# Tuning a minibinder against a Streptomyces acetyltransferase

The starting design is a 77-residue minibinder that rests its fourth strand, its first helix and a nearby loop against an acetyltransferase from Streptomyces. Every structure and every effect on binding described here comes from computation, not from an experiment.

Target sequence: MRDSVRRTVRRSAVLATATAAFAALAAVPAHAATPASLCGSGYTQVDVETLRNSTTALARVHLLYNAATGYNCVVTVHTDATAGFRLPTGAWLTPKGSTTRKDQGLYGSYAGPVRAYAAGRCVSWGGMIEAGVGTYTYTSPWEHCG

Starting binder: MKKFIFYDSKNNEYIIEAAIIGKNIIEVKAKLPDGTIVSEGEILADSDISDDNVSDEEFEEYLEENLEKFGFVKKER

On the binder's strand, Glu42 and Leu44 pair backbone to backbone with the target's Arg86 and Gly84, while Ser39 hydrogen-bonds to the backbone of target Gly132. Binder residues Ile43, Asn66, Lys69 and Phe70 gather around the target's Phe85, and Tyr14, Val38 and Phe72 meet its Val133. Each mutant is built on the template, meaning the best design so far, and compared with it.

## 1. Glu42→Asp

Is the Glu42→Asp mutant predicted to be the better binder? No, it is predicted to be far worse. Glu42 forms a salt bridge with the target's Arg86 and lies against its Leu106, whereas the mutant cannot be placed reliably. Aspartate keeps the charge but is one carbon shorter, so reach may matter.

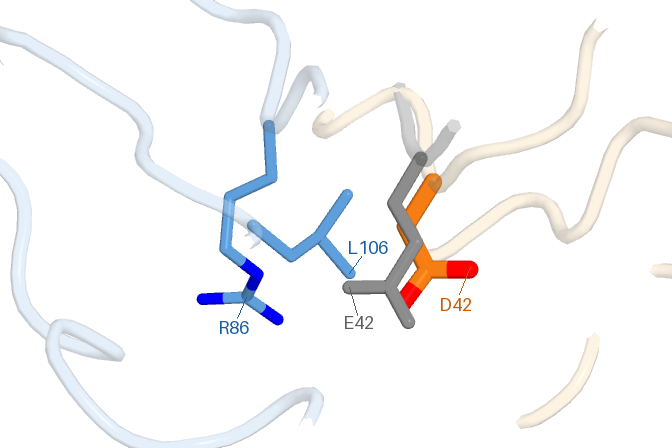
Glu42→Asp, with the old side chain in gray, the new one in orange, and target residues Arg86 and Leu106 in blue. Each close-up shows one of several predicted models, with close polar atoms joined by dashes; only those that persist from model to model count as bonds in the text.

## 2. Ile43→Met

Would swapping in Ile43→Met be an upgrade for binding? No, a predicted downgrade. Methionine still touches the target's Phe85, but the binder shifts and its Asn66 loses contact with that ring. The stiffer, branched isoleucine may hold the strand in place better.

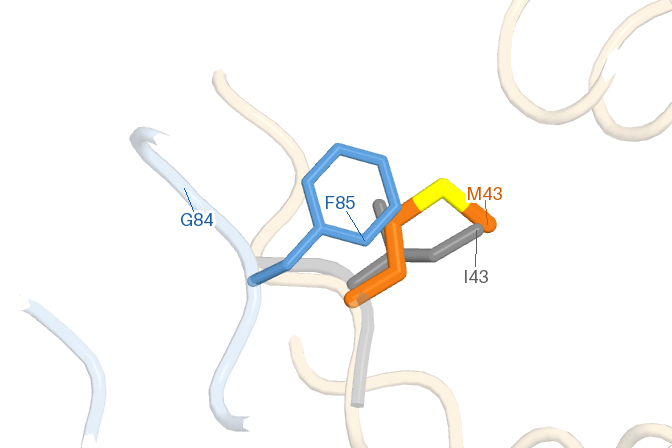
Ile43→Met beside target residues Gly84 and Phe85.

## 3. Glu42→Asp and Leu44→Ile

Is Glu42→Asp with Leu44→Ile worth it? Probably not; binding is predicted to fall sharply. The strand pairing and salt bridge survive, but Asp42 misses the target's Leu106. The binder also shifts, and its Val38, Ser39 and Lys69 lose contacts. Asp42 does badly alone, so the part played by Ile44 is unclear.

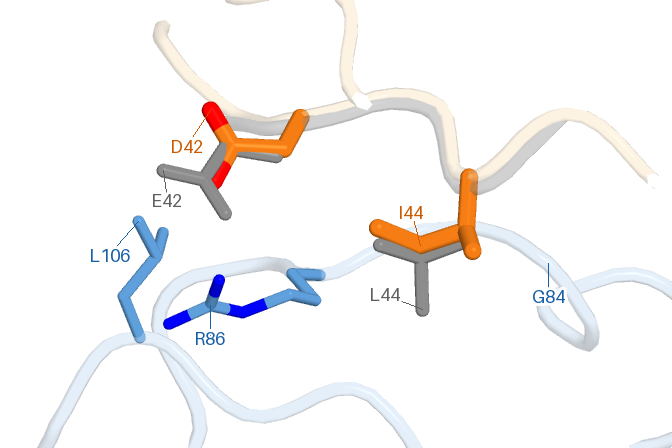
Glu42→Asp and Leu44→Ile with target residues Gly84, Arg86 and Leu106.

## 4. Glu42→Asn

What does Glu42→Asn do to target engagement? Much weaker engagement is predicted, with no convincing bound arrangement. Asparagine is both shorter than glutamate and neutral, so it cannot form the salt bridge to the target's Arg86.

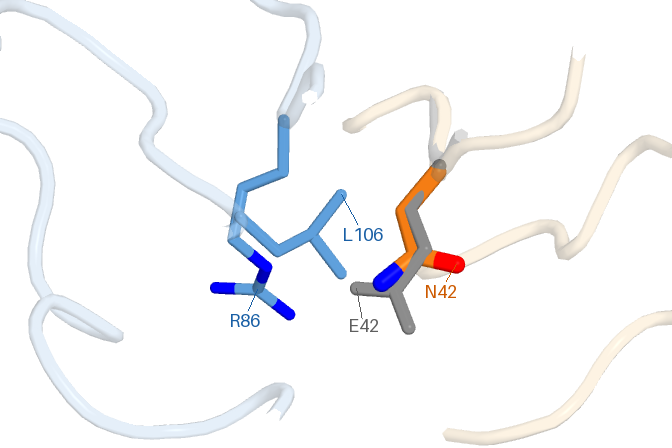
Glu42→Asn near target residues Arg86 and Leu106.

## 5. Asn66→Thr and Phe72→Val

Is binding lost with Asn66→Thr and Phe72→Val? Yes, predicted binding declines steeply. In the template, Asn66 on the helix touches the target's Phe85, and Phe72 in the loop covers its Gly132 and Val133. The mutant's position is uncertain. Valine may be too small for that patch, though either substitution could be responsible.

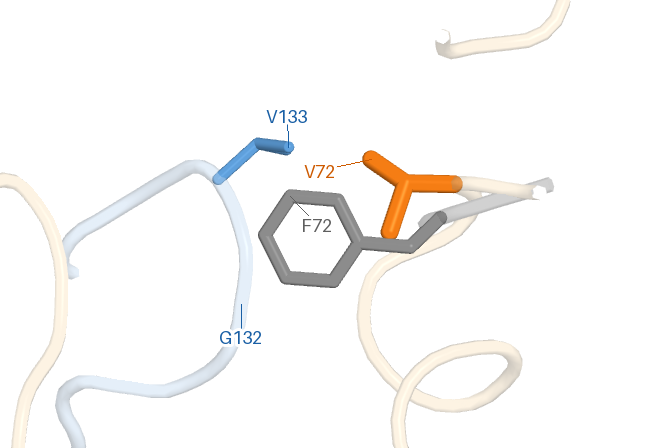
Phe72→Val beside target residues Gly132 and Val133.

## 6. Ser39→Asn and Asn66→Gly

After Ser39→Asn and Asn66→Gly, how well does the design bind? Far less well, by prediction, and no dependable complex emerges. Asparagine may crowd the spot where serine fits against the target's Gly132. Glycine removes the side chain that meets target Phe85 and may also loosen the helix.

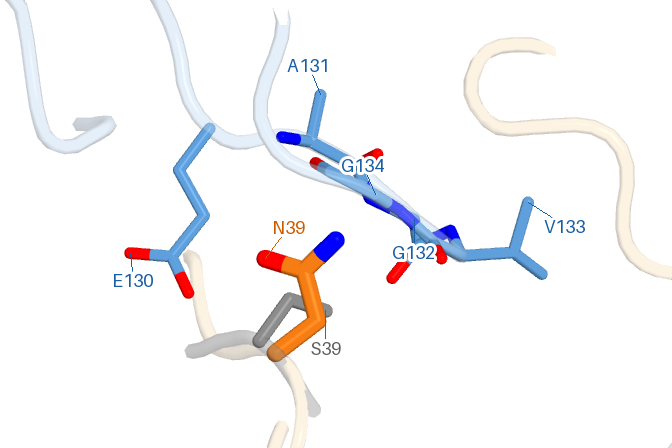
Ser39→Asn against the target stretch from Glu130 to Gly134.

## 7. Phe72→Leu

Is the Phe72→Leu mutant predicted to bind better? No, much worse, with no clear way of docking. Leucine is still hydrophobic, which suggests that the target's Gly132 and Val133 favor the broad, flat face of a ring.

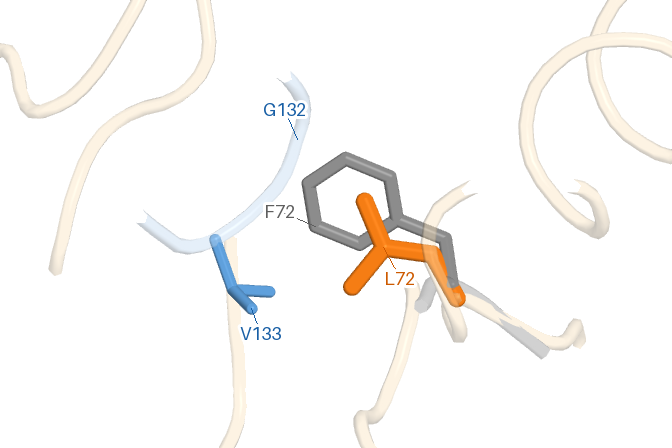
Phe72→Leu next to target residues Gly132 and Val133.

## 8. Glu42→Trp and Phe72→Tyr

Suppose Glu42→Trp and Phe72→Tyr go in together: is that an upgrade? No, it is a large predicted downgrade, and the binder's placement becomes unreliable. Tryptophan puts uncharged bulk where glutamate pairs with the target's Arg86, while tyrosine adds a hydroxyl near its Gly132. This mutant cannot separate the two effects.

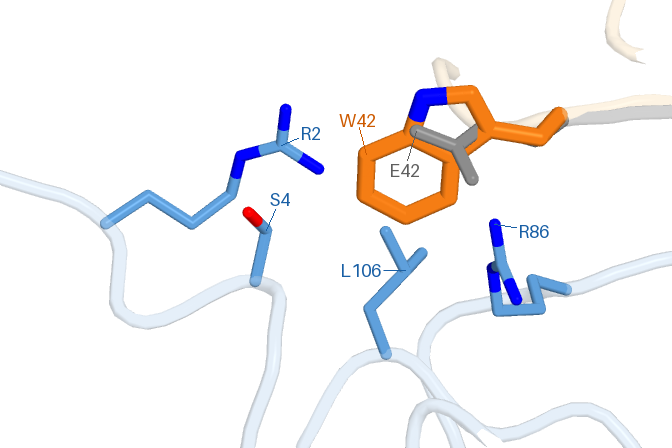
Glu42→Trp among target residues Arg2, Ser4, Arg86 and Leu106.

## 9. Glu40→Arg

Is Glu40→Arg worth making? Probably, yes: a gain in binding is predicted. Glu40, on the fourth strand, only grazes the target's Leu87, Pro88 and Glu130. Arg40 makes a backbone hydrogen bond to Glu130, and the binder's Ser39 gains contact with target Ala131. Replacing a negative charge with a positive one near Glu130 may let the strand settle closer. This mutant becomes the template.

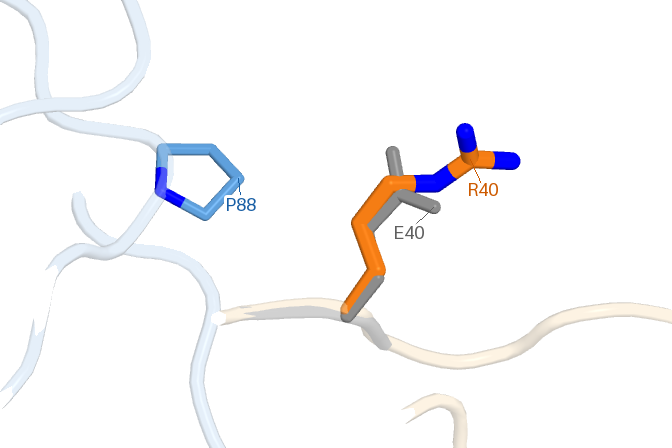
Glu40→Arg beside target residue Pro88.

## 10. Glu42→Tyr and Phe70→Leu

What follows for engagement from Glu42→Tyr with Phe70→Leu? It is predicted to weaken greatly, leaving no trustworthy model of the complex. Tyrosine gives up the salt bridge to target Arg86. Leucine may underfill the pocket that the loop's Phe70 occupies among target residues Leu58, Thr82, Phe85, Ala131 and Gly132. Either change could account for the fall.

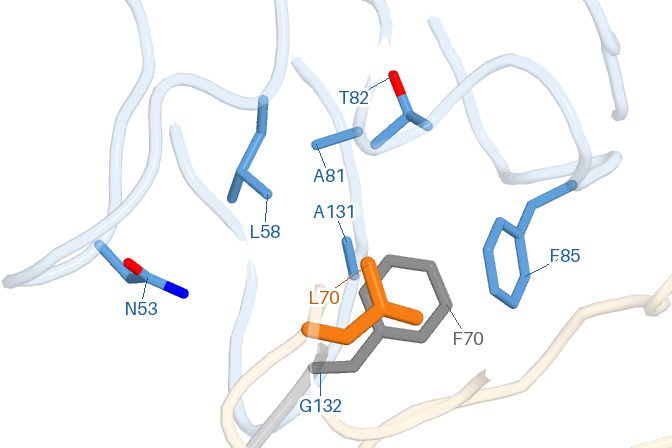
Phe70→Leu amid target residues including Leu58, Thr82, Phe85 and Ala131.

## 11. Phe70→Glu

Does Phe70→Glu cost binding? Yes, predicted binding drops heavily, and the binder finds no definite seat. The likely reason is that a charged carboxylate replaces a ring in the largely nonpolar pocket by the target's Leu58 and Phe85.

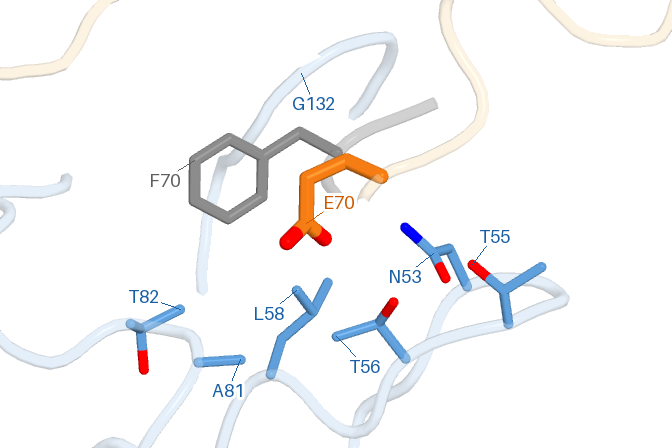
Phe70→Glu with target residues including Asn53, Thr56, Leu58 and Thr82.

## 12. Leu44→His

How well does the design bind after Leu44→His? Less well than before, the prediction says. Histidine keeps the backbone bond to target Gly84 and still leans on Arg86, but no longer packs against Gly84. The binder's Arg40 also loses its bond to target Glu130, and Glu42 its contact with target Leu106. A polar ring seems to fit less snugly than leucine.

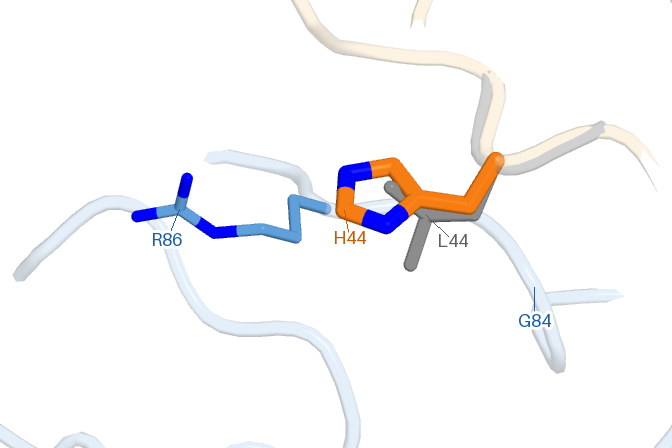
Leu44→His alongside target residues Gly84 and Arg86.

## 13. Gly41→Glu and Ser47→Leu

Do Gly41→Glu and Ser47→Leu make a better binder? No, it is predicted to be far worse, with its docking unresolved. Gly41 on the strand just brushes the target's Arg86, Leu87 and Leu106, and there may be no room for a side chain. Ser47 sits in a loop without steady target contact, but its replacement could contribute too.

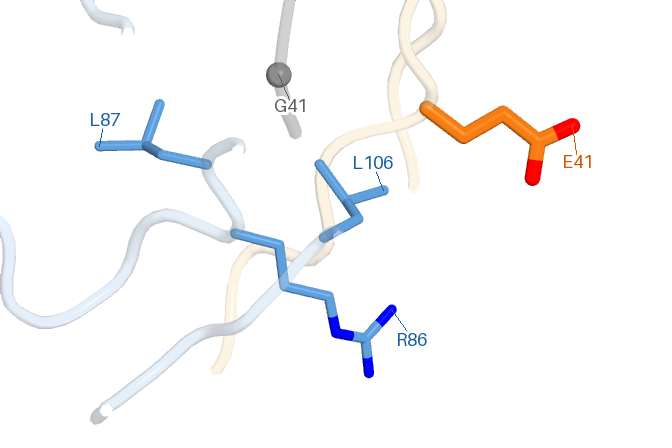
Gly41→Glu near target residues Arg86, Leu87 and Leu106.

## 14. Phe72→Tyr

Would Phe72→Tyr alone be an upgrade? No, a downgrade is predicted. The ring stays against the target's Gly132 and Val133 and adds a hydrogen bond to the Gly132 backbone, but the binder's Ser39 loses touch with target Ala131. The new bond apparently does not repay the disturbed packing or the cost of drawing a hydroxyl out of water.

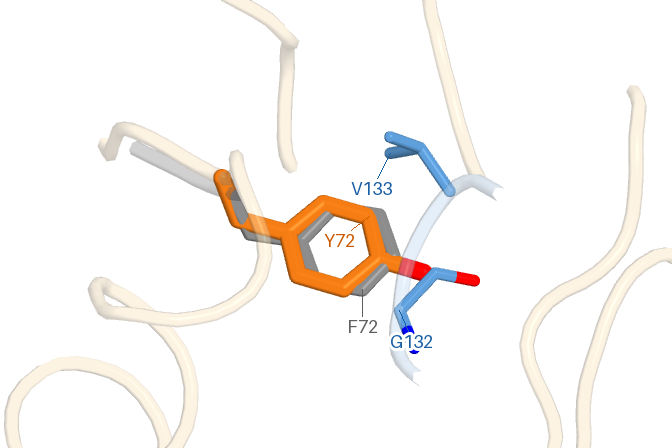
Phe72→Tyr against target residues Gly132 and Val133.

## 15. Ser39→Glu and Ser47→Pro

Are Ser39→Glu and Ser47→Pro worthwhile? Probably not; binding is predicted to plunge, and no firm placement is found. Serine 39 nestles against the target from Glu130 to Gly132, where glutamate would bring bulk and a repelling charge. Proline may separately distort the binder's loop.

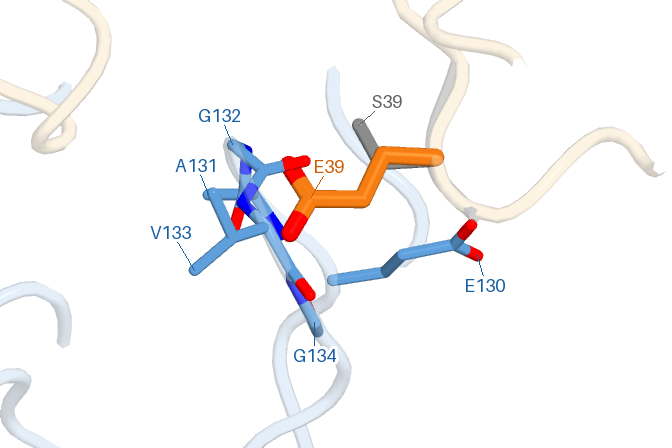
Ser39→Glu beside target residues Glu130 to Gly134.

## 16. Ser39→Asp and Phe70→Tyr

How do Ser39→Asp and Phe70→Tyr affect engagement? It is predicted to be much weaker, with the bound geometry in doubt. Aspartate cannot donate a hydrogen bond as serine can, and it may repel the target's Glu130. Tyrosine brings a hydroxyl into the pocket by target Phe85. Neither substitution is tested alone.

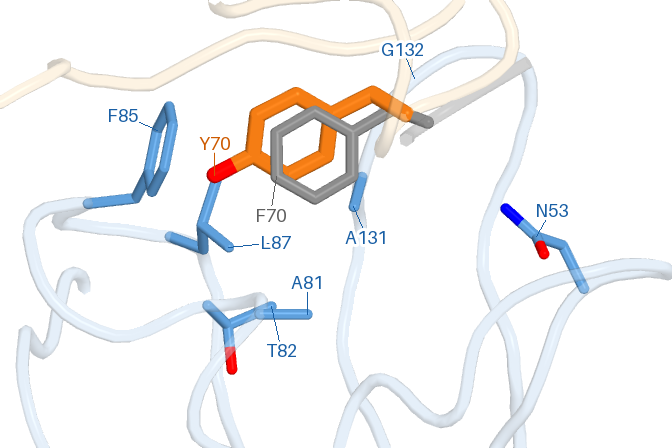
Phe70→Tyr among target residues including Thr82, Phe85, Leu87 and Ala131.

## 17. Phe72→Thr

Is binding lost with Phe72→Thr? Yes, a large decline is predicted, and the binder cannot be positioned with confidence. Small, polar threonine probably leaves the target's Gly132 and Val133 poorly covered, in keeping with a preference for a ring here.

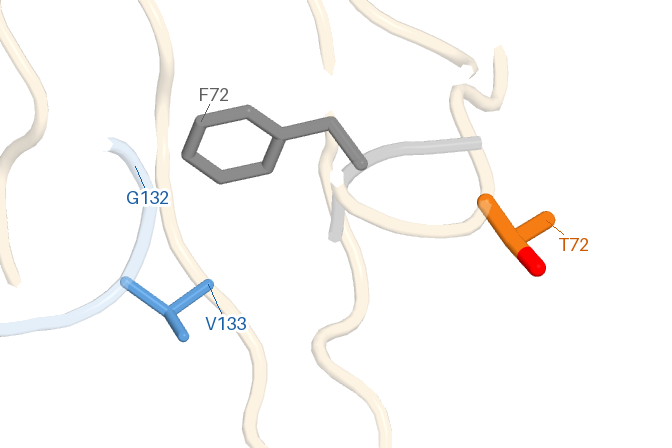
Phe72→Thr near target residues Gly132 and Val133.

## 18. Glu61→Asp and Asn66→His

After Glu61→Asp and Asn66→His, how well does the design bind? Better than before, according to the prediction. Both lie on the binder's helix. Position 61 has no steady target contact before or after, while His66 touches the target's Phe85 as asparagine does. A ring may suit Phe85 better, but the contacts do not settle the cause, and neither substitution can take sole credit. Both are kept.

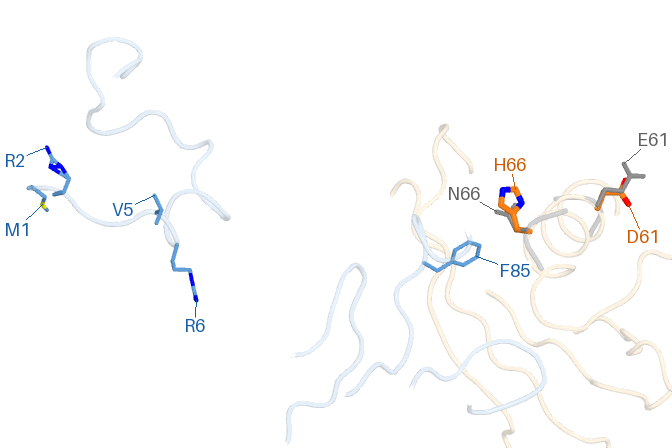
Asn66→His and Glu61→Asp with target residues Met1, Arg2, Val5, Arg6 and Phe85.

## The resulting design

The best design overall carries Glu40→Arg, Glu61→Asp and Asn66→His. It is predicted to bind far better than the start, with a confidently modelled interface. Its Phe70 also pairs backbone to backbone with the target's Val133, while Val38 is no longer among the binder's steady contacts.

Final sequence: MKKFIFYDSKNNEYIIEAAIIGKNIIEVKAKLPDGTIVSRGEILADSDISDDNVSDEEFEDYLEEHLEKFGFVKKER

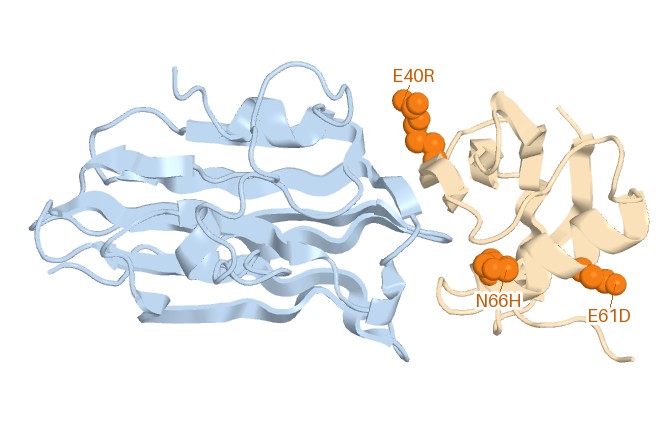
The whole final complex, with the target in pale blue, the binder in pale orange, and the side chains of Arg40, Asp61 and His66 as orange spheres.

## What this target wants from a binder

The predictions favor a strand that pairs with the target's Gly84 and Arg86. Along it, they prefer a small serine at 39, arginine over glutamate at 40, probably glycine at 41, and hydrophobic isoleucine and leucine at 43 and 44. Position 42 appears to need both the charge and the length of glutamate.

Beyond the strand, they favor phenylalanine at 70 for the pocket beside the target's Phe85, and another at 72 to cover its Gly132 and Val133. His66 is favored together with Asp61. The changes to avoid are shortening or neutralizing Glu42, putting a negative charge at 70, and removing the ring at 72, where even an added hydroxyl lowers predicted binding. Larger side chains at 39 and 41 also look risky, though they are tried only alongside other substitutions.